The target was the effector component of the bacterial toluene-4-monooxygenase system: MSTLADQALHNNNVGPIIRAGDLVEPVIETAEIDNPGKEITVEDRRAYVRIAAEGELILTRKTLEEQLGRPFNMQELEINLASFAGQIQADEDQIRFYFDKTM

The starting design was a 93-residue minibinder: GTKYFYFPNPEGGPPPITIVVPEPESEEMRELLEGQIKSNLYLALKYILLLKDEKEKKRFRKILKRIAREIKREMPKASKKFKKFLEELIRYL

Predicted structure:
């Protein structure tokens, strides 16, 4: 099995790139709260932040509102979403980045 | 403008992987974008490797190869490491 194939079979990295602003820290905290027991990786490049987890990353509106201290519309997160890895499911209550295929 | 590459669903329906390639606004964004695209290309390759039908595997390898070539063309200022990754992937496929 080639190194590429091995890396691909073991890769399940999912999650967003978000434009910097007052949302970044609340989103990071939300990622940790809504995905208990998961390692959340953060690559902060000042203007943009990449947030990732293995297999699934859920961000709920409820937790985000708690972290922001104000009501929050999930569409505001979508406006700041520059890119993402994996598949996406989104509604008024949450956004989910995921990839379900396993060996 | 922003380019979108769709890796199709072998079973039909919505694409399982969408690769978003915006025009980078900065070197910092370009670095993050390279990592994100690499992650999505790995996920697409994983999907192919897990297919059971060899005819579908061959078909989707060709699709992913074309996508990797198009991404390489759309990102002429990409880092050396990222270009090398794309070349290696294209060669493998």
């Amino acid at each position: 099995m080639s190194t590429l194939a091995d890396q691909a079979l073991h890769n399940n990295n999912v999650g967003p790139i978000i434009r910097a602003g007052d949302l970044v820290e609340p989103v990071i905290e939300t990622a940790e709260i809504d995905n208990p027991g998961k390692e959340i990786t953060v690559e902060d490049r000042r203007a943009y932040v990449r947030i990732a987890a293995e297999g699934e990353l859920i961000l709920t509106r409820k937790t985000l509102e708690e972290q922001l201290g104000r009501p929050f519309n999930m569409q505001e997160l979508e406006i700041n979403l520059a890119s993402f890895a994996g598949q996406i499911q989104a509604d008024e209550d949450q956004i989910r980045f995921y990839f379900d295929k396993t060996m | 403008g922003t380019k979108y590459f769709y890796f199709p669903n072998p079973e039909g329906g919505p694409p399982p992987i969408t690769i978003v390639v915006p025009e980078p606004e900065s070197e910092e964004m370009r670095e993050l974008l390279e990592g994100q695209i690499k992650s999505n290309l790995y996920l697409a390759l994983k999907y192919i490797l897990l297919l059971k039908d060899e005819k579908e595997k061959k078909r989707f390898r060709k699709i992913l190869k074309r996508i990797a070539r198009e991404i390489k063309r759309e990102m002429p200022k990409a880092s050396k490491k990222f270009k090398k990754f794309l070349e290696e992937l294209i060669r493998y496929l």

The binder's first helix ran along the site. At one end, binder L32 lay on the target's sheet around I17, Y48 and R50. Midway, binder Q36 and N40 hydrogen-bonded to the target backbone, and further along, binder residues 42 to 50 met the target's N-terminal helix and the region around its F99. The binder's second strand lay beside target F84 and Q87. All structures and binding effects here were computed, not measured. Each mutant was built on and compared with the baseline, the best design up to that point.

L32F/N40G ranked far lower than the starting design. Binder F32 touched the same target residues as the leucine, but glycine lost the hydrogen bonds from binder N40 to the backbone of target F84 and G86. That loss was a plausible cause, though the bulkier ring may have contributed.

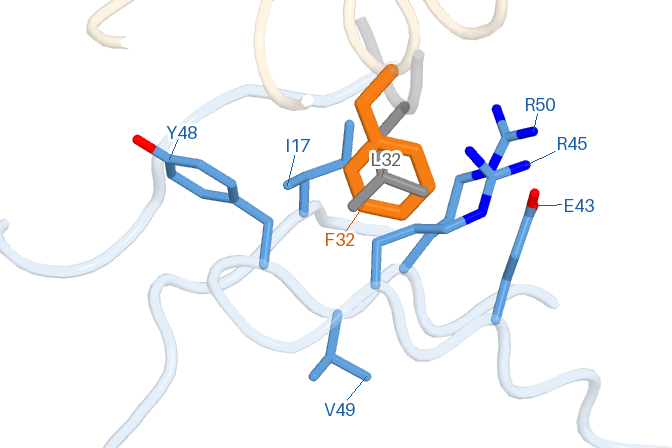
L32F among target I17, E43, R45, Y48, V49 and R50, with the old side chain gray, the new one orange and target residues blue. In every panel, a dashed line is a polar contact in that particular model; only those that persist from model to model count as bonds in the text.

M29Y/L43H left the modelled interaction essentially unchanged. Binder Y29 reached beyond target Y48 to I17 and A82, while H43 stayed against target F99 and hydrogen-bonded to N11 and the N13 backbone. The salt bridge from binder E31 to target R45 disappeared, so gains and losses may have cancelled. Neither substitution was kept.

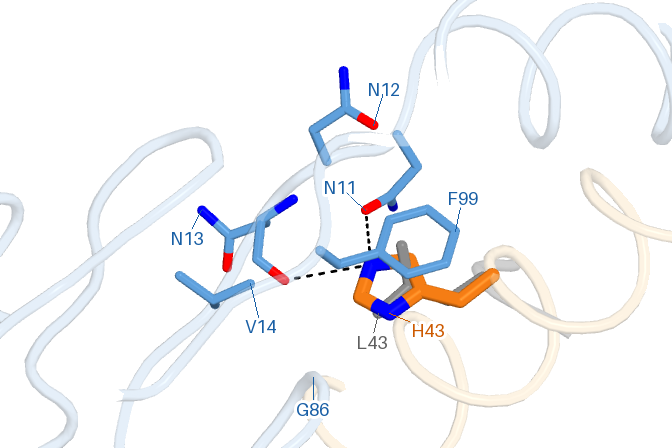
L43H with target N11, N12, N13 and F99.

M29F/K57R also ranked level with the baseline and was set aside. Like tyrosine, binder F29 added contacts with target I17 and A82, while position 57, in the second helix, stayed off the interface. Covering more surface from position 29 again brought no evident benefit.

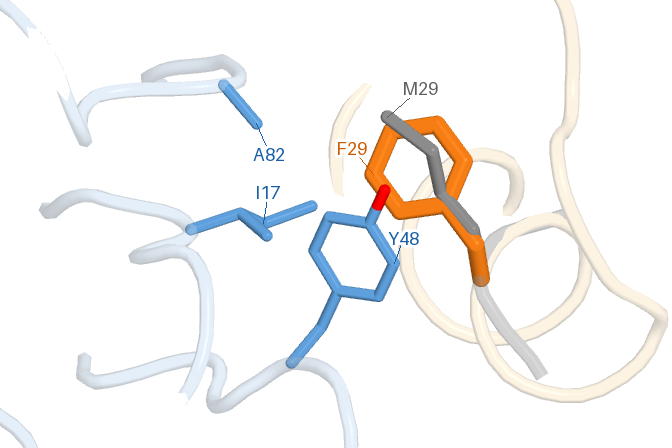
M29F beside target I17, Y48 and A82.

Y42L/Y92F made little difference to predicted binding, and the baseline stood. Binder L42 gave up a hydrogen bond to target Q7 and contact with L4, while F92, in the third helix, touched target L4 and A5. Neither tyrosine hydroxyl appeared essential.

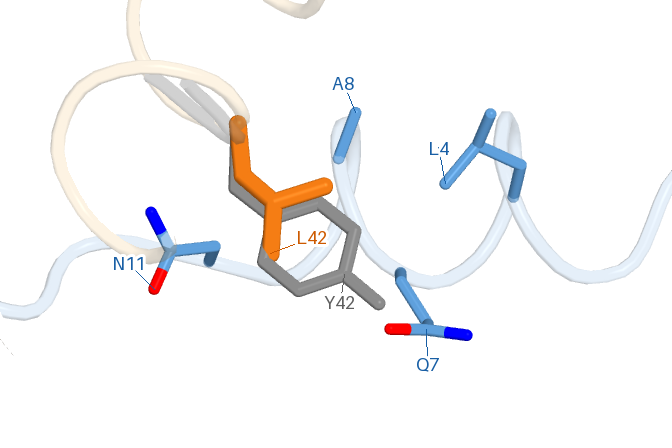
Y42L beside target L4, Q7, A8 and N11.

L32G was predicted to bind far more weakly. The leucine had nestled among target I17, E43, R45, Y48, V49 and R50, and without it the binder could not be placed reliably. Glycine probably cost both nonpolar packing and helix stability.

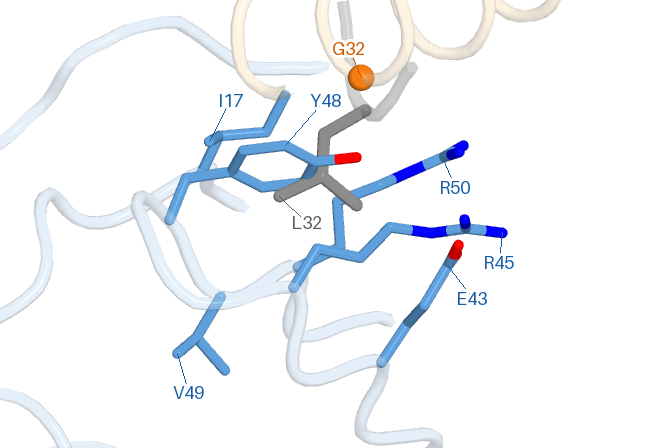
L32G with target I17, E43, R45, Y48, V49 and R50.

With L32F/L89Y, the modelled interaction got weaker. This time binder F32 lost target E43 and V49, and nearby binder E25 lost its polar links to target R19 and Y48. Position 89, in the third helix, only grazed target L4 before and after. A poorly fitting ring would suit both mutants containing L32F, but neither isolated it.

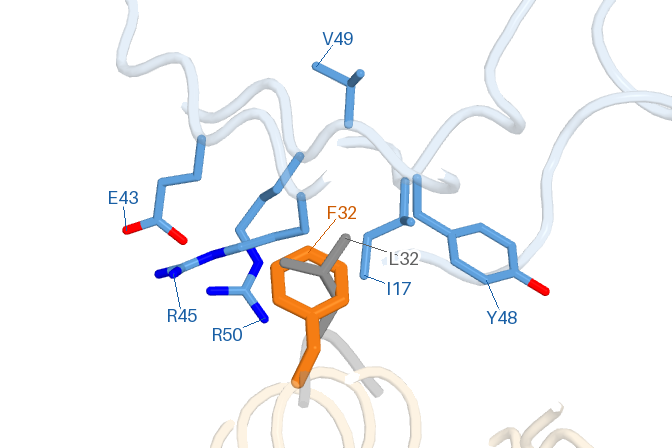
L32F against the target surface around I17, R45, Y48 and R50.

G13E/S39Q ranked higher and became the baseline. Binder S39 had hydrogen-bonded to target R50; the longer glutamine instead bonded to target N11 and the N13 backbone and rested against A85. Binder E13, in a loop, found no lasting partner, although its neighbour E11 gained a salt bridge to target K101. Either substitution could have helped.

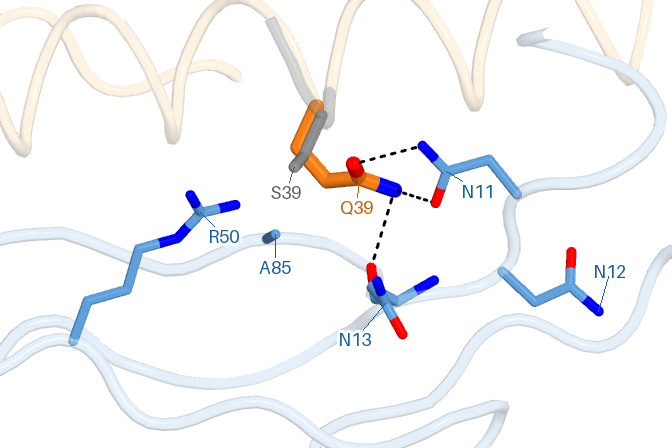
S39Q among target N11, N12, N13, R50 and A85.

E11N/Q39M was expected to reduce affinity. Neutral binder N11 lost the salt bridge to target K101. Binder M39 lay against target R50 and A85 and bonded to target N11 through its backbone, but could not reproduce glutamine's side-chain hydrogen bonds. Both polar losses may have mattered.

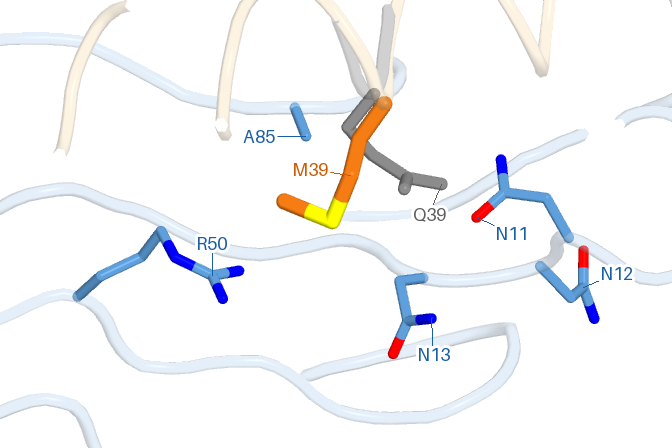
Q39M among target N11, N12, N13, R50 and A85.

L43F/L49P made the modelled interaction much weaker. Binder F43 spread onto target N13, V14, A85 and G86, whereas P49 lost the leucine's contacts with target A5 and L9. Proline lacks the backbone NH that a helix uses for hydrogen bonding, making it a likely culprit, but the ring's own effect remained unknown.

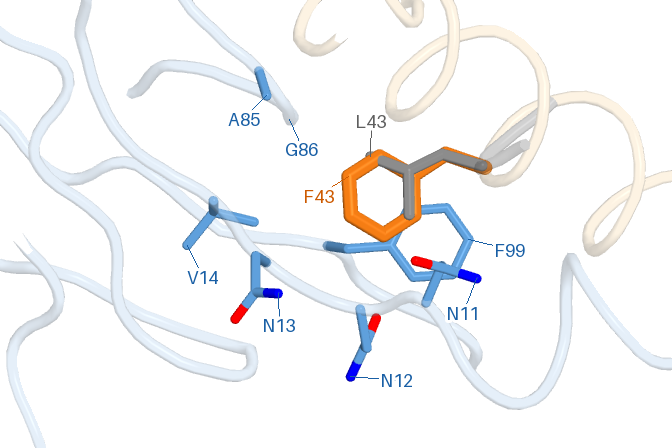
L43F with target N12, N13, V14, A85, G86 and F99.

E11D/P16L was predicted to bind more tightly, and both substitutions were carried forward. Binder D11 preserved the salt bridge to target K101. In the second strand, P16 had only brushed target Q87, whereas L16 lay against target F99 and K101. Leucine suits an aromatic ring and a lysine's hydrocarbon stem, which may explain the gain, although it was not tested alone.

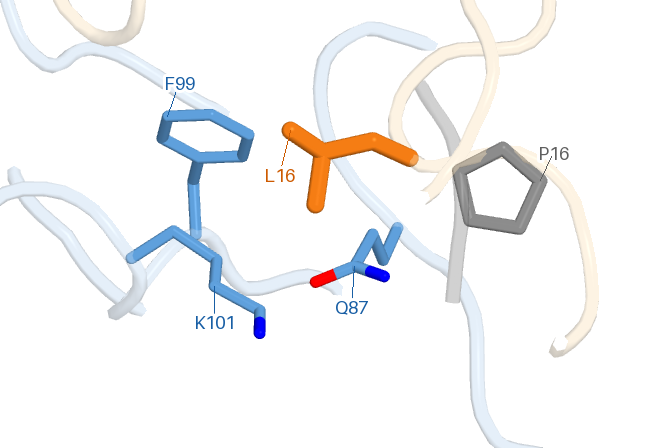
P16L near target Q87, F99 and K101.

N40I/L43V ranked far below this new baseline. Binder I40 still touched target A85 but could not hydrogen-bond to the F84 and G86 backbone, while V43 retained target N12 and F99. Besides the lost bonds, two beta-branched side chains may have strained the helix.

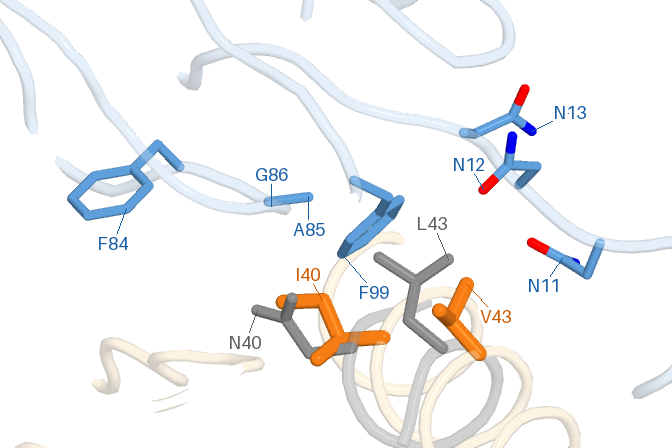
N40I and L43V with target N12, F84, A85, G86 and F99.

L43A alone was expected to reduce affinity sharply. Alanine still reached target F99 but no longer N12, and binder L16 and D11 lost their hold on the target's F99 and K101 patch. The leucine therefore seemed to fill space that also supported neighbouring contacts.

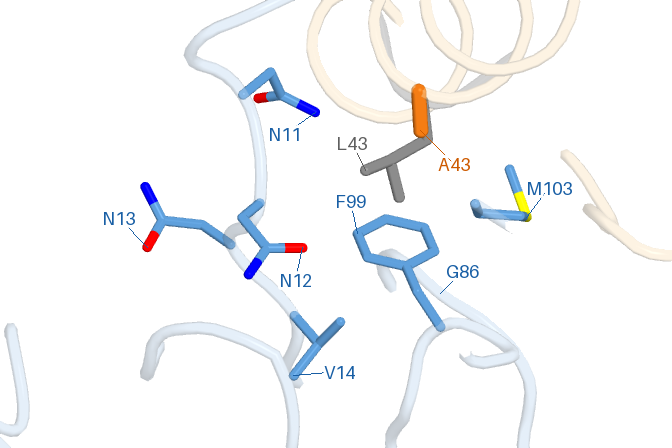
L43A with target N12, G86, F99 and M103.

Q39S/Y42R ranked about the same as the baseline and was not adopted. Binder S39 returned to target R50, giving up N11, N13 and A85, while R42 kept the tyrosine's contacts with target Q7 and A8 and added a hydrogen bond to Q7. Either arginine compensated, or glutamine mattered less than its contacts suggested.

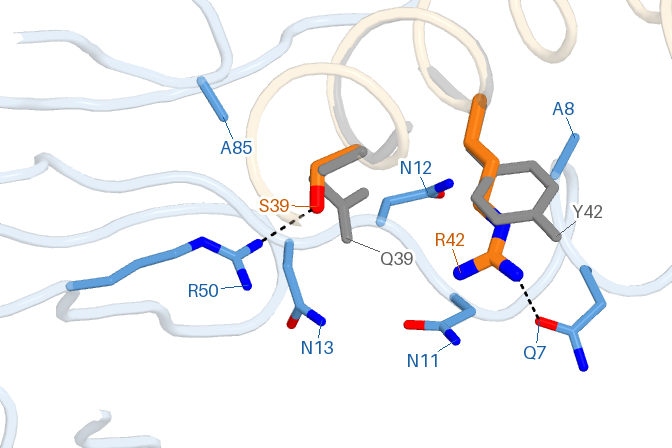
Q39S and Y42R with target Q7, A8, N11, N13, R50 and A85.

With N40L, predicted binding became far weaker. Leucine is close to asparagine in size and still touched target A85, but the hydrogen bonds to the target's F84 and G86 backbone vanished. This single substitution was the clearest sign that the position needed its amide, probably because covering backbone polar groups without bonding to them is costly.

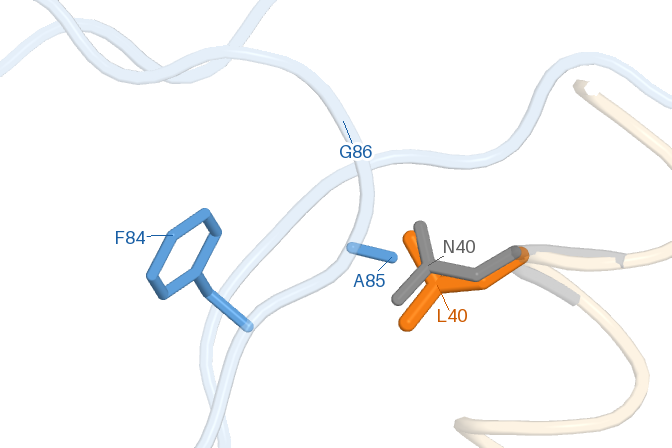
N40L beside target F84, A85 and G86.

L32A/Q39N ranked lower. Binder A32 made only glancing contact with target I17 and R45, leaving Y48 and R50 behind. Binder N39 kept hydrogen bonds to target N11 and N13 and added one to R50. Lost packing at position 32 was the likelier cause, in keeping with L32G.

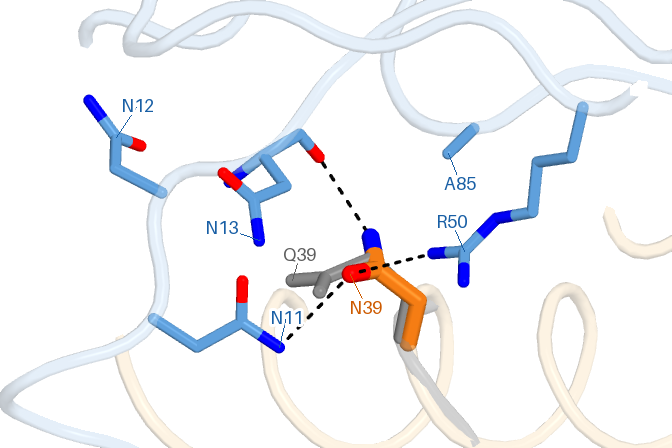
Q39N among target N11, N12, N13, R50 and A85.

N9L strengthened the modelled interaction and joined the baseline. In the binder's loop, N9 had lacked a consistent partner, whereas L9 settled against target Q87. Binder E13 and the P14 backbone now hydrogen-bonded to that glutamine too, and E13 replaced D11 in the salt bridge to target K101. The benefit may have come from this rearrangement as well as from the leucine's own contact.

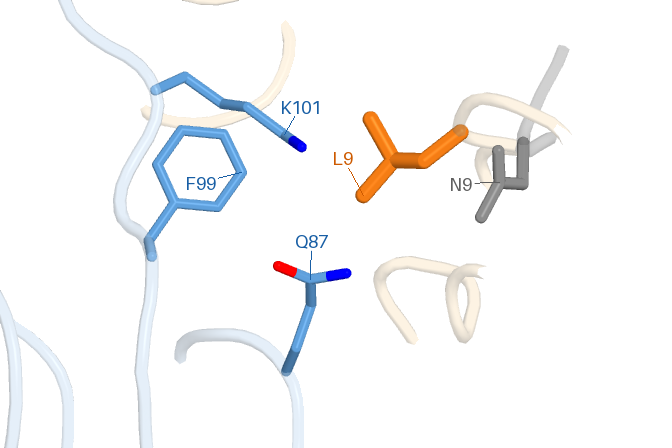
N9L with target Q87, F99 and K101.

I17S/M29H was predicted to bind more weakly. Binder S17, in the second strand, still touched target F84, and H29 still touched target Y48, so the contacts did not explain the drop. More polar side chains may simply have suited these aromatic surfaces less well.

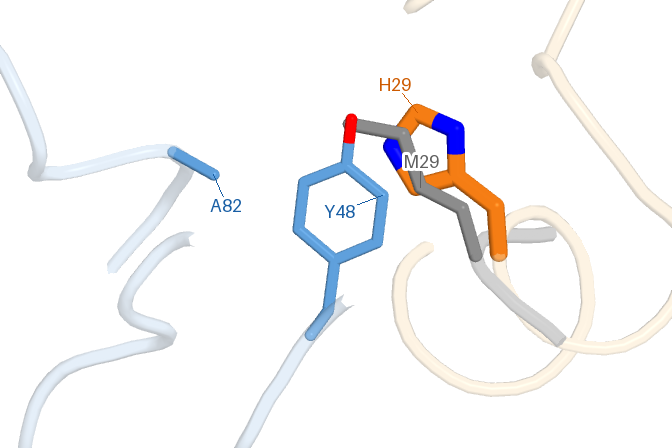
M29H beside target Y48 and A82.

The best design carried N9L/E11D/G13E/P16L/S39Q, ranked far higher than the start and had a confidently predicted interface: GTKYFYFPLPDGEPPLITIVVPEPESEEMRELLEGQIKQNLYLALKYILLLKDEKEKKRFRKILKRIAREIKREMPKASKKFKKFLEELIRYL

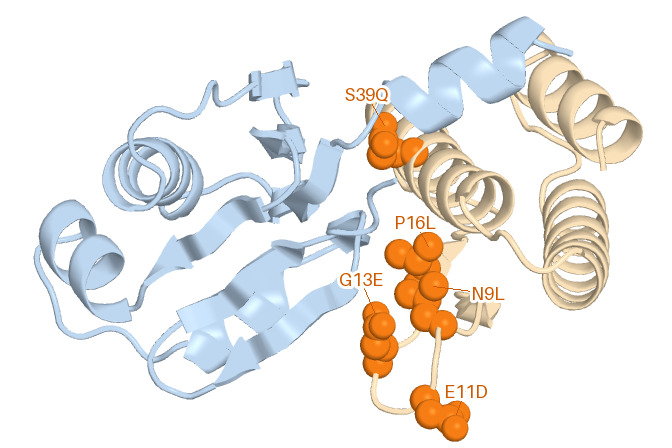
The final complex, with the target pale blue, the binder pale orange and the substituted side chains as orange spheres.

Overall, the predictions favored three anchors on the binder's first helix: leucine at 32 against the target's sheet, asparagine at 40 bonding to the backbone of target F84 and G86, and a leucine-sized side chain at 43 beside target N12 and F99. Binder Q36 also bonded to the target but was never varied. Position 39 appeared to suit a hydrogen-bonding side chain, while 29, 42 and 92 tolerated some change in paired substitutions.

Every predicted gain involved the binder's loop or second strand, which ended with leucines at 9 and 16 against target Q87 and F99, and an acidic residue within reach of target K101. The predictions argued against shrinking binder positions 32 or 43 and against removing the amide at 40. Less certainly, because they were tested only in pairs, they also disfavored phenylalanine at 32, proline at 49 and polar replacements at 17 and 29.